Designing a nanobody against a PepSY domain-containing protein

The surface this nanobody covers is mostly a face of β-strands, where isoleucines and a phenylalanine lie among aspartates and lysines, together with neighbouring loops. It belongs to a PepSY domain-containing protein from a Candidatus Woesearchaeota archaeon.

Target sequence: MKNSIKESYEKLLASKEFKHKGFLCGAFLICDIEDINNTEWQIDFYNTESDTITTYLVSKKIEITDNSKILKKEDVKIEKLNINEIKTSFEDIKNKIENILNKYKETAAKITVILQKQKIPMWNIIYITKKFNILNIKINAENGEVIEEKTVPLVSFERGGVKN

Starting nanobody: EVQLVESGGGLVQAGGSLRLSCVASGINLRYSVIAWYRQPPGNERDWVATILIKYTFYADSVKGRFTVSRDNAKNTLYLQMNSLEPEDTATYYCWDYENDIWGQGTLVTVSS

Structure prediction before any mutation:
């Protein structure tokens, strides 16, 4: 990626394409690992008037890549993400997640990076590995602490505990 | 509380089509990793497909015939199954990776 999420968010807010009432609810990037430095952030904005999430691809141009209604229920919450709570950038955690990948003796093929509020602002990193595993790493975006590491096979099922 | 409820299974002739639904409650599907699995009679569960945001992944045996999609307005995941074969006969489950929650399953029977 060429810009931080904060830079991309500020560029979006300054653009003519951005005319929404509502709030930032997430941001993400997904690509082949080789493309990460050339992949732009997509920013999710919840529109309170229409109950939609609009996704903006923030590159040289601002593009809307998705605009879909969401289910409005008490147990399905869209939390506001306050950009100022993000004290740890993706660049700050990059070495940490690479070290975790190496700890599992895995090589990344694809990466998904999600920033969202789930009680805390959280980096949710999802690697798809060349051995066809999912490696999921969750990091507190306020302090950079790893909350969770978890791996499962993508292409074959191991029983995930006693629930079958 | 997270729940997943599958529906749409039934009897269909080989070559036919069927669409399965997985209705979620207690989670927002937009950022979730959700997968379809199937359990043929007397066999273990096999992975079918996974959706992650906008990206979909498929087992080789269903690639080109099955399509996963999501309707965020209904918090529902779909599995569109085309060109069904008798080997596709199974109970189909959706699975939430994050919470390790399975649905109850929906039976698909493909007759020759």
């Amino acid at each position: 990626m060429k810009n931080s999420i904060k830079e991309s968010y500020e560029k979006l807010l300054a653009s003519k394409e951005f005319k929404h009432k509502g709030f930032l609810c997430g941001a993400f990037l997904i690509c082949d690992i080789e493309d990460i430095n050339n992949t732009e952030w997509q920013i999710d904005f919840y529109n309170t008037e229409s109950d939609t999430i609009t996704t903006y691809l923030v590159s040289k141009k601002i593009e809307i890549t998705d605009n879909s209604k969401i289910l409005k229920k008490e147990d399905v919450k869209i939390e506001k993400l306050n950009i100022n709570e993000i004290k740890t950038s993706f660049e700050d955690i990059k070495n940490k997640i690479e070290n975790i990948l190496n700890k599992y003796k895995e090589t990344a093929a694809k990466i998904t990076v999600i920033l969202q509020k789930q009680k805390i602002p959280m980096w949710n990193i999802i690697y798809i590995t060349k051995k066809f595993n999912i490696l999921n790493i969750k990091i507190n975006a306020e302090n950079g602490e790893v909350i969770e590491e978890k791996t499962v096979p993508l292409v074959s099922f191991e029983r995930g505990g006693v629930k079958n | 509380e997270v729940q997943l409820v599958e529906s749409g299974g039934g009897l269909v002739q080989a070559g036919g089509s069927l669409r399965l639904s997985c209705v979620a409650s207690g989670i927002n599907l937009r950022y979730s990793v959700i997968a379809w699995y199937r359990q043929p009679p007397g066999n273990e569960r096999d992975w079918v497909a996974t959706i992650l945001i906008k990206y979909t992944f498929y087992a080789d045996s269903v690639k080109g015939r099955f399509t996963v999609s999501r309707d965020n307005a209904k918090n529902t995941l779909y599995l569109q199954m085309n060109s069904l074969e008798p080997e596709d006969t199974a109970t189909y489950y959706c699975w939430d990776y994050e919470n390790d929650i399975w649905g109850q399953g929906t039976l698909v029977t493909v007759s020759s």

All structures and outcomes here are computed predictions, and real binding may differ. Numbering runs sequentially along each chain rather than by an antibody scheme, and residues are the binder's unless I assign them to the target. Each mutant is made from and compared with the working design, meaning the best sequence so far.

1. Leu52→Val leaves predicted affinity about the same. In CDR2, the leucine rests against target Thr112 and Ile126, whereas the shorter valine only grazes these two and target Ile30. Loosening this contact seems to cost little, but nothing is gained and Leu52 stays.

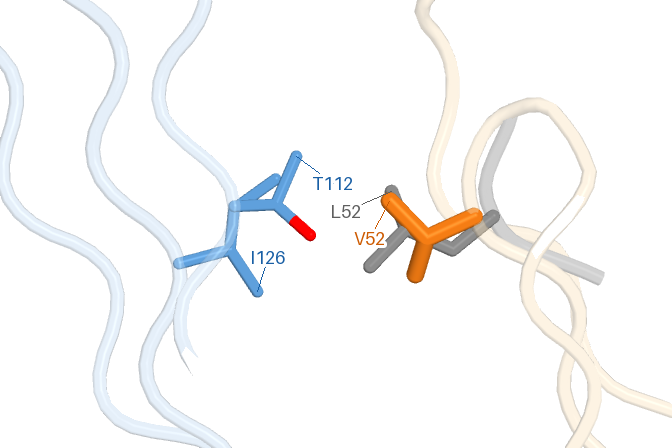
Leu52→Val beside target Thr112 and Ile126, with the old side chain in gray, the new one in orange and the target residues in blue. In every panel, a dashed line is a polar contact in that particular model; the description keeps to bonds found in a majority of the models.

2. Asn28→Ile + Ile53→Leu + Tyr55→Phe performs on a par with the working design in silico. In CDR1, residue 28 moves from target Val76 to target Ile78. In CDR2, residue 53 trades target Phe28 and Ile114 for target Ile30, while residue 55 keeps target Ile30 and adds target Cys31 and Lys110. The backbone of Gly26 loses its hydrogen bond to target Asp75. Gains and losses may cancel, and the set is not adopted.

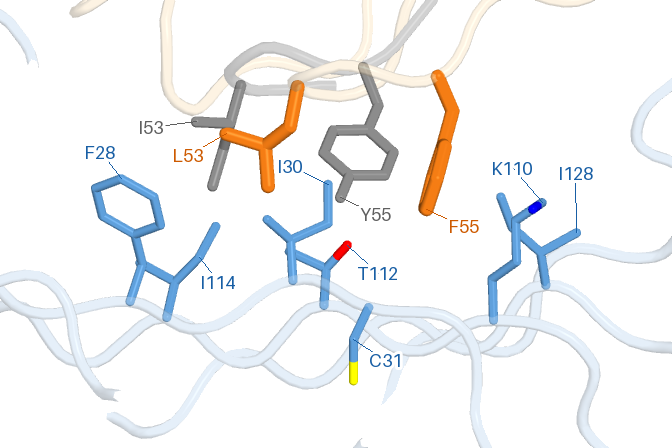
Tyr55→Phe + Ile53→Leu near target Phe28, Ile30, Cys31, Lys110 and Ile114.

3. Thr50→Phe is predicted to improve binding. The small CDR2 threonine touches target Leu154, while the phenyl ring reaches target Ile128 on the strand face. The likely benefit is that a larger nonpolar side chain buries more of this greasy patch. Phe50 joins the working design.

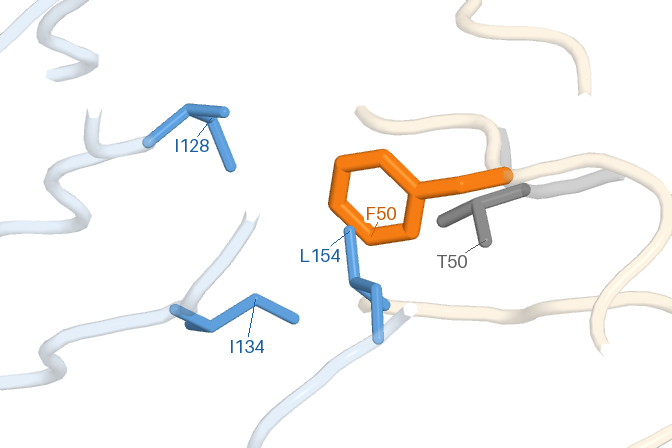
Thr50→Phe with target Ile128, Ile134 and Leu154.

4. With Tyr31→His + Leu52→Phe + Ile53→Ala, predicted affinity falls sharply. Tyr31 in CDR1 hydrogen-bonds to target Asp44 and lies against target Ile114 and Gln116; histidine contacts target Phe28 and Ile114 but lacks that bond. Phe52 adds target Ile128, which Phe57 loses, and Ala53 gives up target Phe28 and Ile114 for target Ile30. The missing hydrogen bond and the reshuffled packing are both plausible causes. All three edits are dropped.

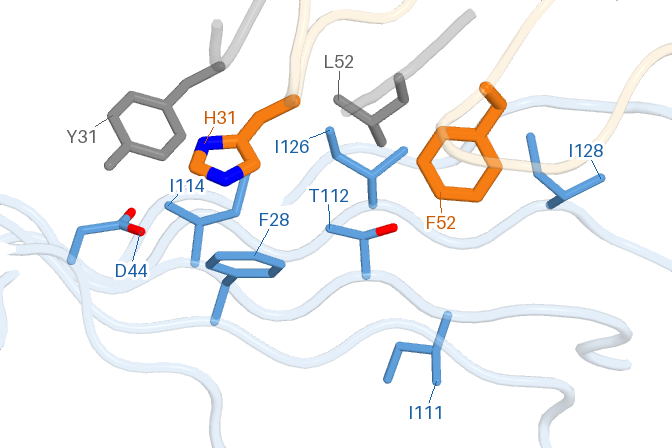
Tyr31→His + Leu52→Phe among target Phe28, Asp44, Ile114, Ile126 and Ile128.

5. The Phe50→Ser mutant is predicted to bind more weakly. Serine loses the ring's contact with target Ile128 and only brushes target Leu154. Trp47 also comes away from that leucine, and CDR1 loses contacts with target Asp75 and Ile78. Together with the threonine comparison, this suggests that small polar side chains leave the patch underfilled, so Phe50 stays.

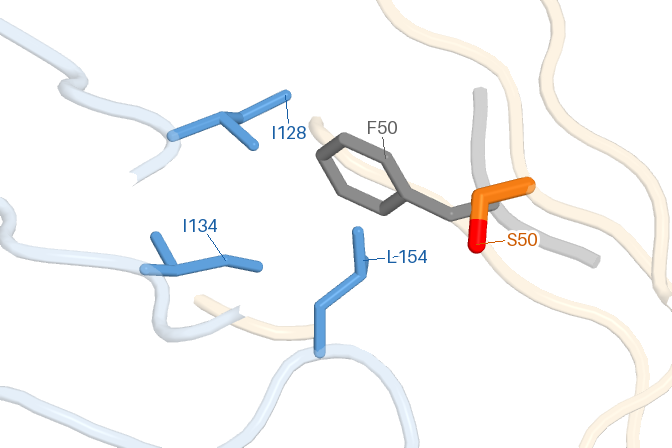
Phe50→Ser facing target Ile128, Ile134 and Leu154.

6. Leu52→Val + Ile53→Gly underperforms in silico. Both shortened residues are left with only glancing contacts, and residue 53 no longer covers target Phe28 and Ile114. The nanobody shifts on the target, and Tyr31 exchanges target Gln116 for target Phe28. Since Val52 alone is neutral in mutant 1, the glycine is the likelier culprit, although the two truncations may compound each other. Neither is kept.

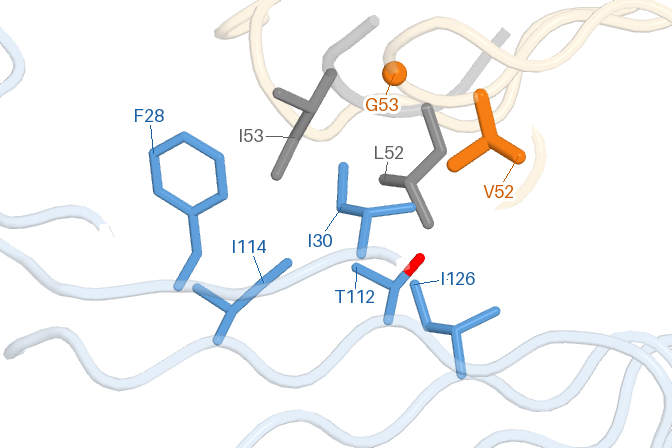
Leu52→Val + Ile53→Gly over target Phe28, Ile30, Thr112, Ile114 and Ile126.

7. With Arg30→Tyr + Tyr55→Phe + Tyr97→Asn, predicted affinity rises. Arg30 in CDR1 forms salt bridges with target Asp44 and Asp66 and a hydrogen bond with target Thr55. Tyrosine gives these up, keeps target Ile53 and adds target Ile70. Phe55 stays on target Ile30. In CDR3, Asn97 sheds the tyrosine's broad packing, including target Ile134 and Val152, but hydrogen-bonds to target Asn136 and retains a backbone bond to target Lys150. Salt bridges carry a desolvation cost, so a ring against two isoleucines may be the better bargain, though no single edit can take the credit. All three carry forward.

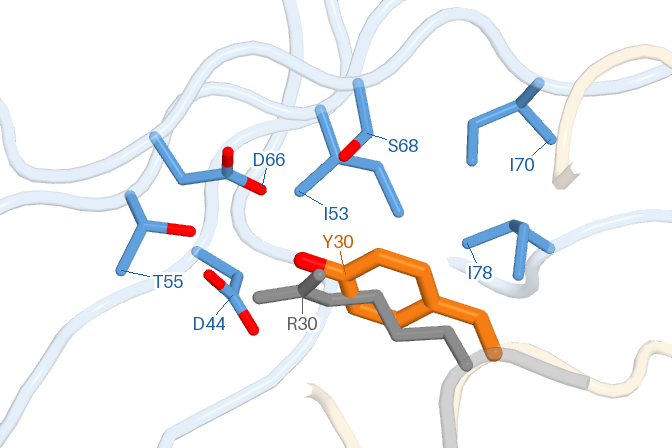
Arg30→Tyr surrounded by target Asp44, Ile53, Thr55, Asp66 and Ile70.

8. Ile27→Phe makes no clear difference to predicted binding. The CDR1 isoleucine only skims target Asp75 and Val76. With phenylalanine, the backbone hydrogen-bonds to that of target Asp75, and Asn97 gains a bond to target Lys150. The ring itself finds no steady packing partner, which may explain the flat result. Ile27 remains.

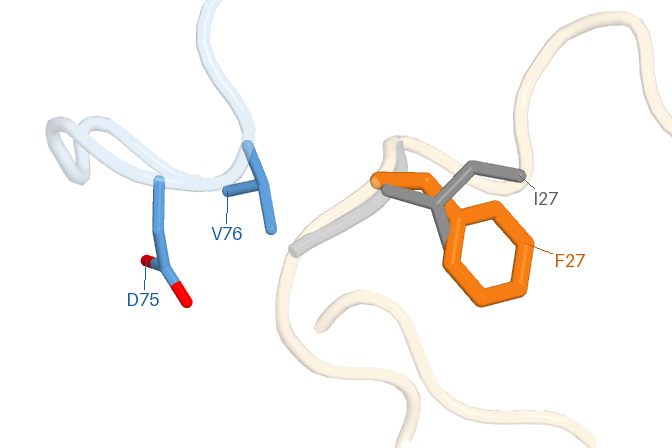
Ile27→Phe next to target Asp75 and Val76.

9. Asn28→Leu + Tyr30→Phe + Tyr31→Leu is predicted to impair binding severely. Leu28 still touches target Val76 and Ile78 but cannot make the asparagine's hydrogen bond to the target Val76 backbone. Phe30 leaves target Ile70 for target Asp66 and Ser68. Leu31 loses the bond to target Asp44, instead touching target Ile53 and bonding through its backbone to target Gln116. Each edit removes a polar group, so CDR1 probably needs specific hydrogen bonds as well as nonpolar bulk. The mutant is discarded.

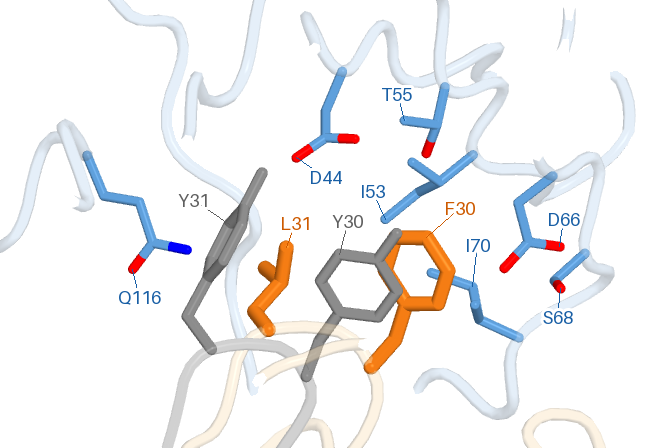
Tyr30→Phe + Tyr31→Leu with target Asp44, Ile53, Asp66, Ile70 and Gln116.

10. Gly26→Ser + Tyr31→Phe + Tyr58→Asn underperforms by a wide margin in silico. Ser26 keeps the backbone bond to target Asp75 and adds one from its side chain, while residue 58 has no stable target contact in either form. Phe31, lacking the hydroxyl, leaves target Asp44 and Ile114 and settles against target Cys25 and Gly26. Tyr30 takes over the bond to target Asp44, and Asn97 loses its bond to target Asn136. The missing hydroxyl is a natural suspect, but the other edits could alter loop shape. None is retained.

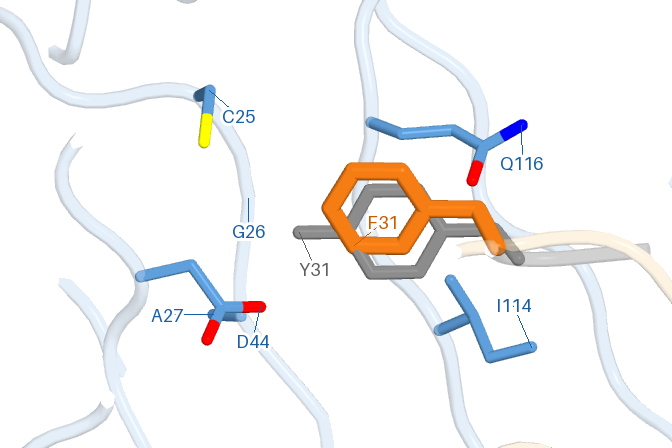
Tyr31→Phe near target Cys25, Gly26, Asp44, Ile114 and Gln116.

11. The Tyr31→Arg + Leu52→Tyr + Phe57→Tyr mutant is predicted to bind far more weakly. Despite its charge, Arg31 does not pair with target Asp44, and bonds instead to target Gln116 and the backbone of target Cys25. Tyr52 moves from target Thr112 and Ile126 to target Phe28 and Ile114, the latter lost by binder Ile53. Tyr57 adds target Ile30. The whole binder repositions, so the new contacts probably reflect a disturbed fit. The working design stands.

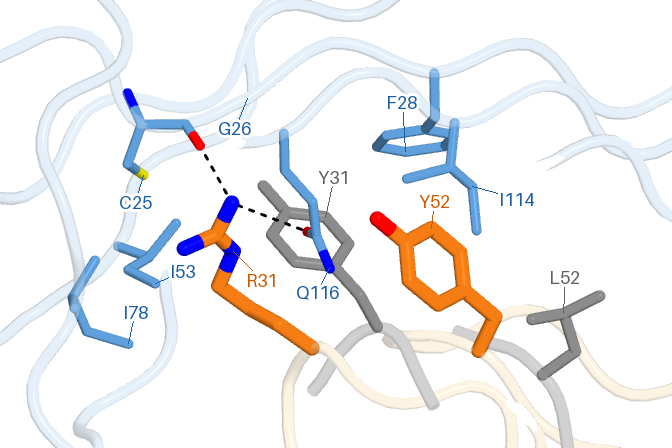
Tyr31→Arg + Leu52→Tyr among target Cys25, Phe28, Ile53, Ile114 and Gln116.

12. With Leu52→Tyr alone, predicted affinity falls. Tyrosine touches target Ile30 and hydrogen-bonds to target Thr112, but loses target Ile126. Framework Glu44 also ends up near the like-charged target Glu158. Given that valine is tolerated, this site seems to suit a compact aliphatic side chain better than a bulky polar ring. Leu52 is retained.

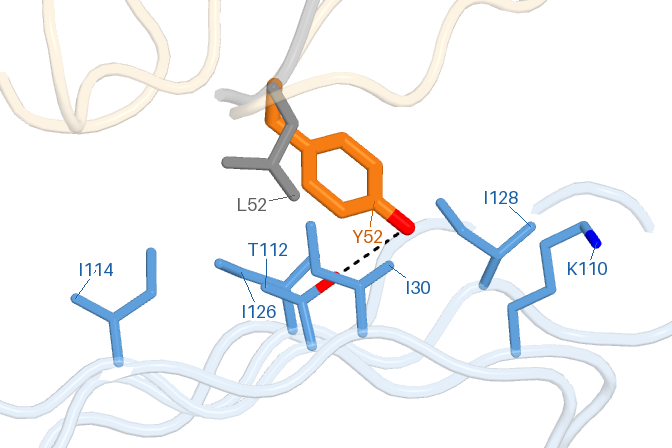
Leu52→Tyr beside target Ile30, Thr112 and Ile126.

13. Phe57→Leu outperforms the working design in silico. The CDR2 phenylalanine lies against target Lys110 and Ile128, whereas leucine makes only light contact with target Leu154. Its own contacts therefore do not explain the gain. Phe55 now reaches target Lys110, so the smaller residue may be making room for its neighbour. Leu57 is adopted.

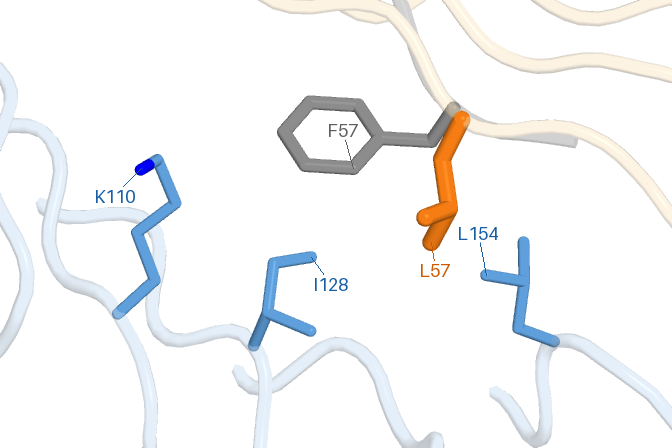
Phe57→Leu with target Lys110, Ile128 and Leu154.

14. After Phe55→Tyr, predicted affinity holds steady. Both rings sit against target Ile30 and Lys110, and tyrosine adds target Ile128. The backbone of Glu98 also gains a bond to target Lys150. The ring appears to do the work here, with the hydroxyl optional, and Phe55 stays.

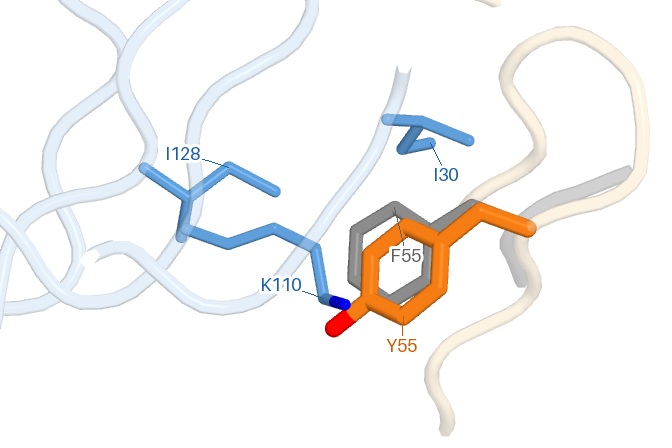
Phe55→Tyr against target Ile30, Lys110 and Ile128.

15. The Phe50→Leu + Ile53→Leu mutant is predicted to bind more tightly. Residue 50 exchanges target Ile128 and Ile134 for target Leu154, and residue 53 keeps target Phe28 while releasing target Ile30 and Ile114. Other residues fill in: Leu52 reaches target Ile30, Phe55 target Ile128 and Asn97 target Ile134, although Trp102 loses target Phe157. The nonpolar side chains may simply fit together better, and the two contributions cannot be separated. Both leucines enter the working design.

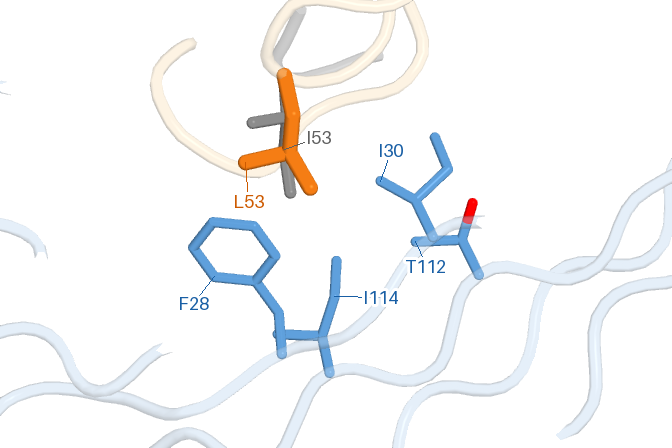
Ile53→Leu over target Phe28, Ile30, Thr112 and Ile114.

16. Gly26→Val is predicted to impair binding. The glycine backbone hydrogen-bonds to target Asp75, while valine merely grazes target Asp75 and Val76. Tyr30 also loses its bond to target Thr55, and Trp47 its contact with target Val155. A β-branched residue may restrict a backbone shape that glycine adopts easily. The lost Gly26 bond is unlikely to be the whole story, since mutant 2 loses it at no net cost. Gly26 is kept.

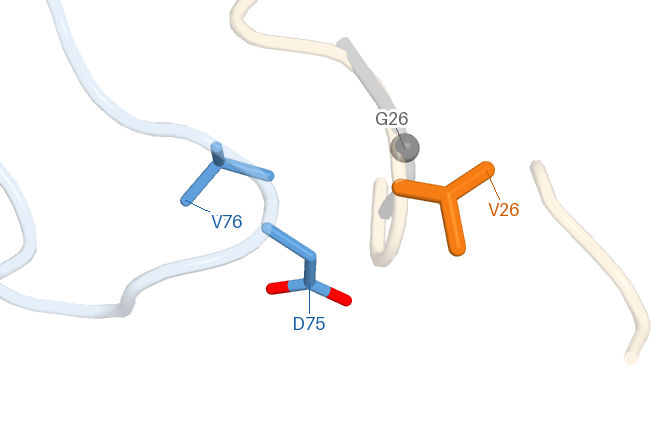
Gly26→Val next to target Asp75 and Val76.

17. With Asn28→Tyr + Tyr30→Trp + Trp95→Met, predicted affinity falls steeply. Tyr28 loses the bond to the target Val76 backbone and spreads onto target Ile53 and Ile70, the former partners of Tyr30. Trp30 lies on target Phe28 instead, with no bond to target Thr55. In CDR3, Trp95 covers target Ile134 and Val152, but methionine makes no lasting contact. Crowding in CDR1 and lost packing in CDR3 could each contribute. The edits are dropped.

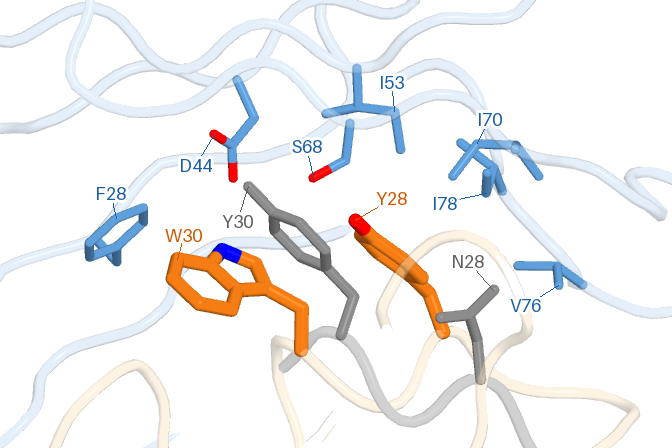
Asn28→Tyr + Tyr30→Trp among target Phe28, Ile53, Ile70, Val76 and Ile78.

18. Tyr31→Leu + Leu53→Asp + Asn97→Tyr underperforms in silico. Leu31 keeps target Ile114 and Gln116 but cannot bond to target Asp44, which Tyr30 picks up while losing target Thr55. Asp53 places a charge against target Phe28, probably a poor match. Tyr97 regains packing with target Lys150 and Val152 and still bonds to target Asn136, but any benefit is outweighed. The working design is unchanged.

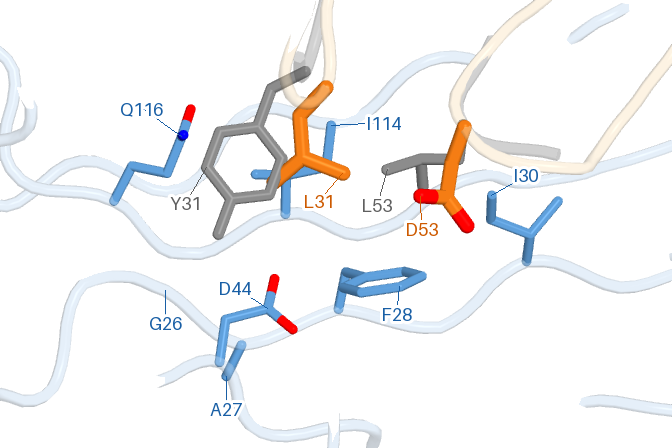
Tyr31→Leu + Leu53→Asp near target Phe28, Asp44, Ile114 and Gln116.

The best design overall is mutant 15, which is predicted to bind far more tightly than the starting nanobody and has a confidently modelled interface. It carries Arg30→Tyr + Thr50→Leu + Ile53→Leu + Tyr55→Phe + Phe57→Leu + Tyr97→Asn.

Final sequence: EVQLVESGGGLVQAGGSLRLSCVASGINLYYSVIAWYRQPPGNERDWVALILLKFTLYADSVKGRFTVSRDNAKNTLYLQMNSLEPEDTATYYCWDNENDIWGQGTLVTVSS

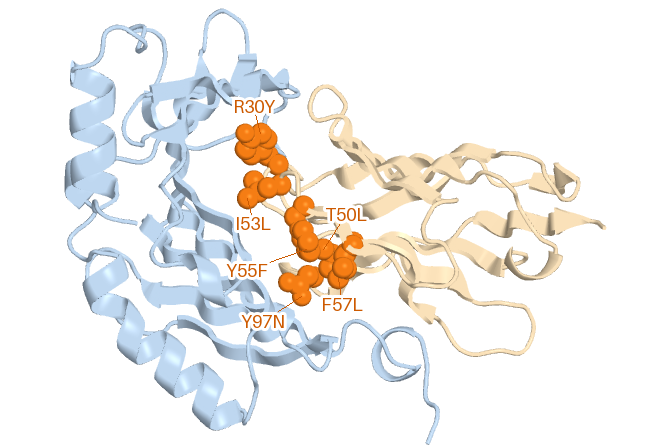
The whole final complex, with the target in pale blue, the binder in pale orange and the side chains that differ from the start as orange spheres.

Against this target, the predictions favor a CDR1 that combines aromatic packing with well-placed hydrogen bonds. Tyr31 bonds to target Asp44, Tyr30 lies on target Ile53 and Ile70 while bonding to target Thr55, and Gly26 and Asn28 hold the target loop at Asp75 and Val76. Every mutant that replaces Tyr31 loses predicted affinity, although each also carries other edits.

In CDR2, they favor medium-sized nonpolar side chains: leucines at 50, 52, 53 and 57, with either phenylalanine or tyrosine at 55, covering target Phe28, Ile30, Ile126, Ile128 and Leu154. In CDR3, the best model has Trp95 on target Ile134 and Val152, and Asn97 bonded to target Asn136. Salt bridges from Lys54 to target Asp66 and from Glu98 to target Lys138, and backbone bonds from framework Asn72 and Ala73 to target Leu71 and Lys69, also appear but are not tested by any edit.

The predictions argue against small polar residues at 50, tyrosine at 52 and valine at 26. Less directly, they also disfavor tiny or charged residues at 53, stripping the polar groups from CDR1, and enlarging 28 and 30 together while giving up Trp95. Extra contacts alone are a poor guide here, and the favored side chains seem to be those that fill their own patch while leaving their neighbours room to pack.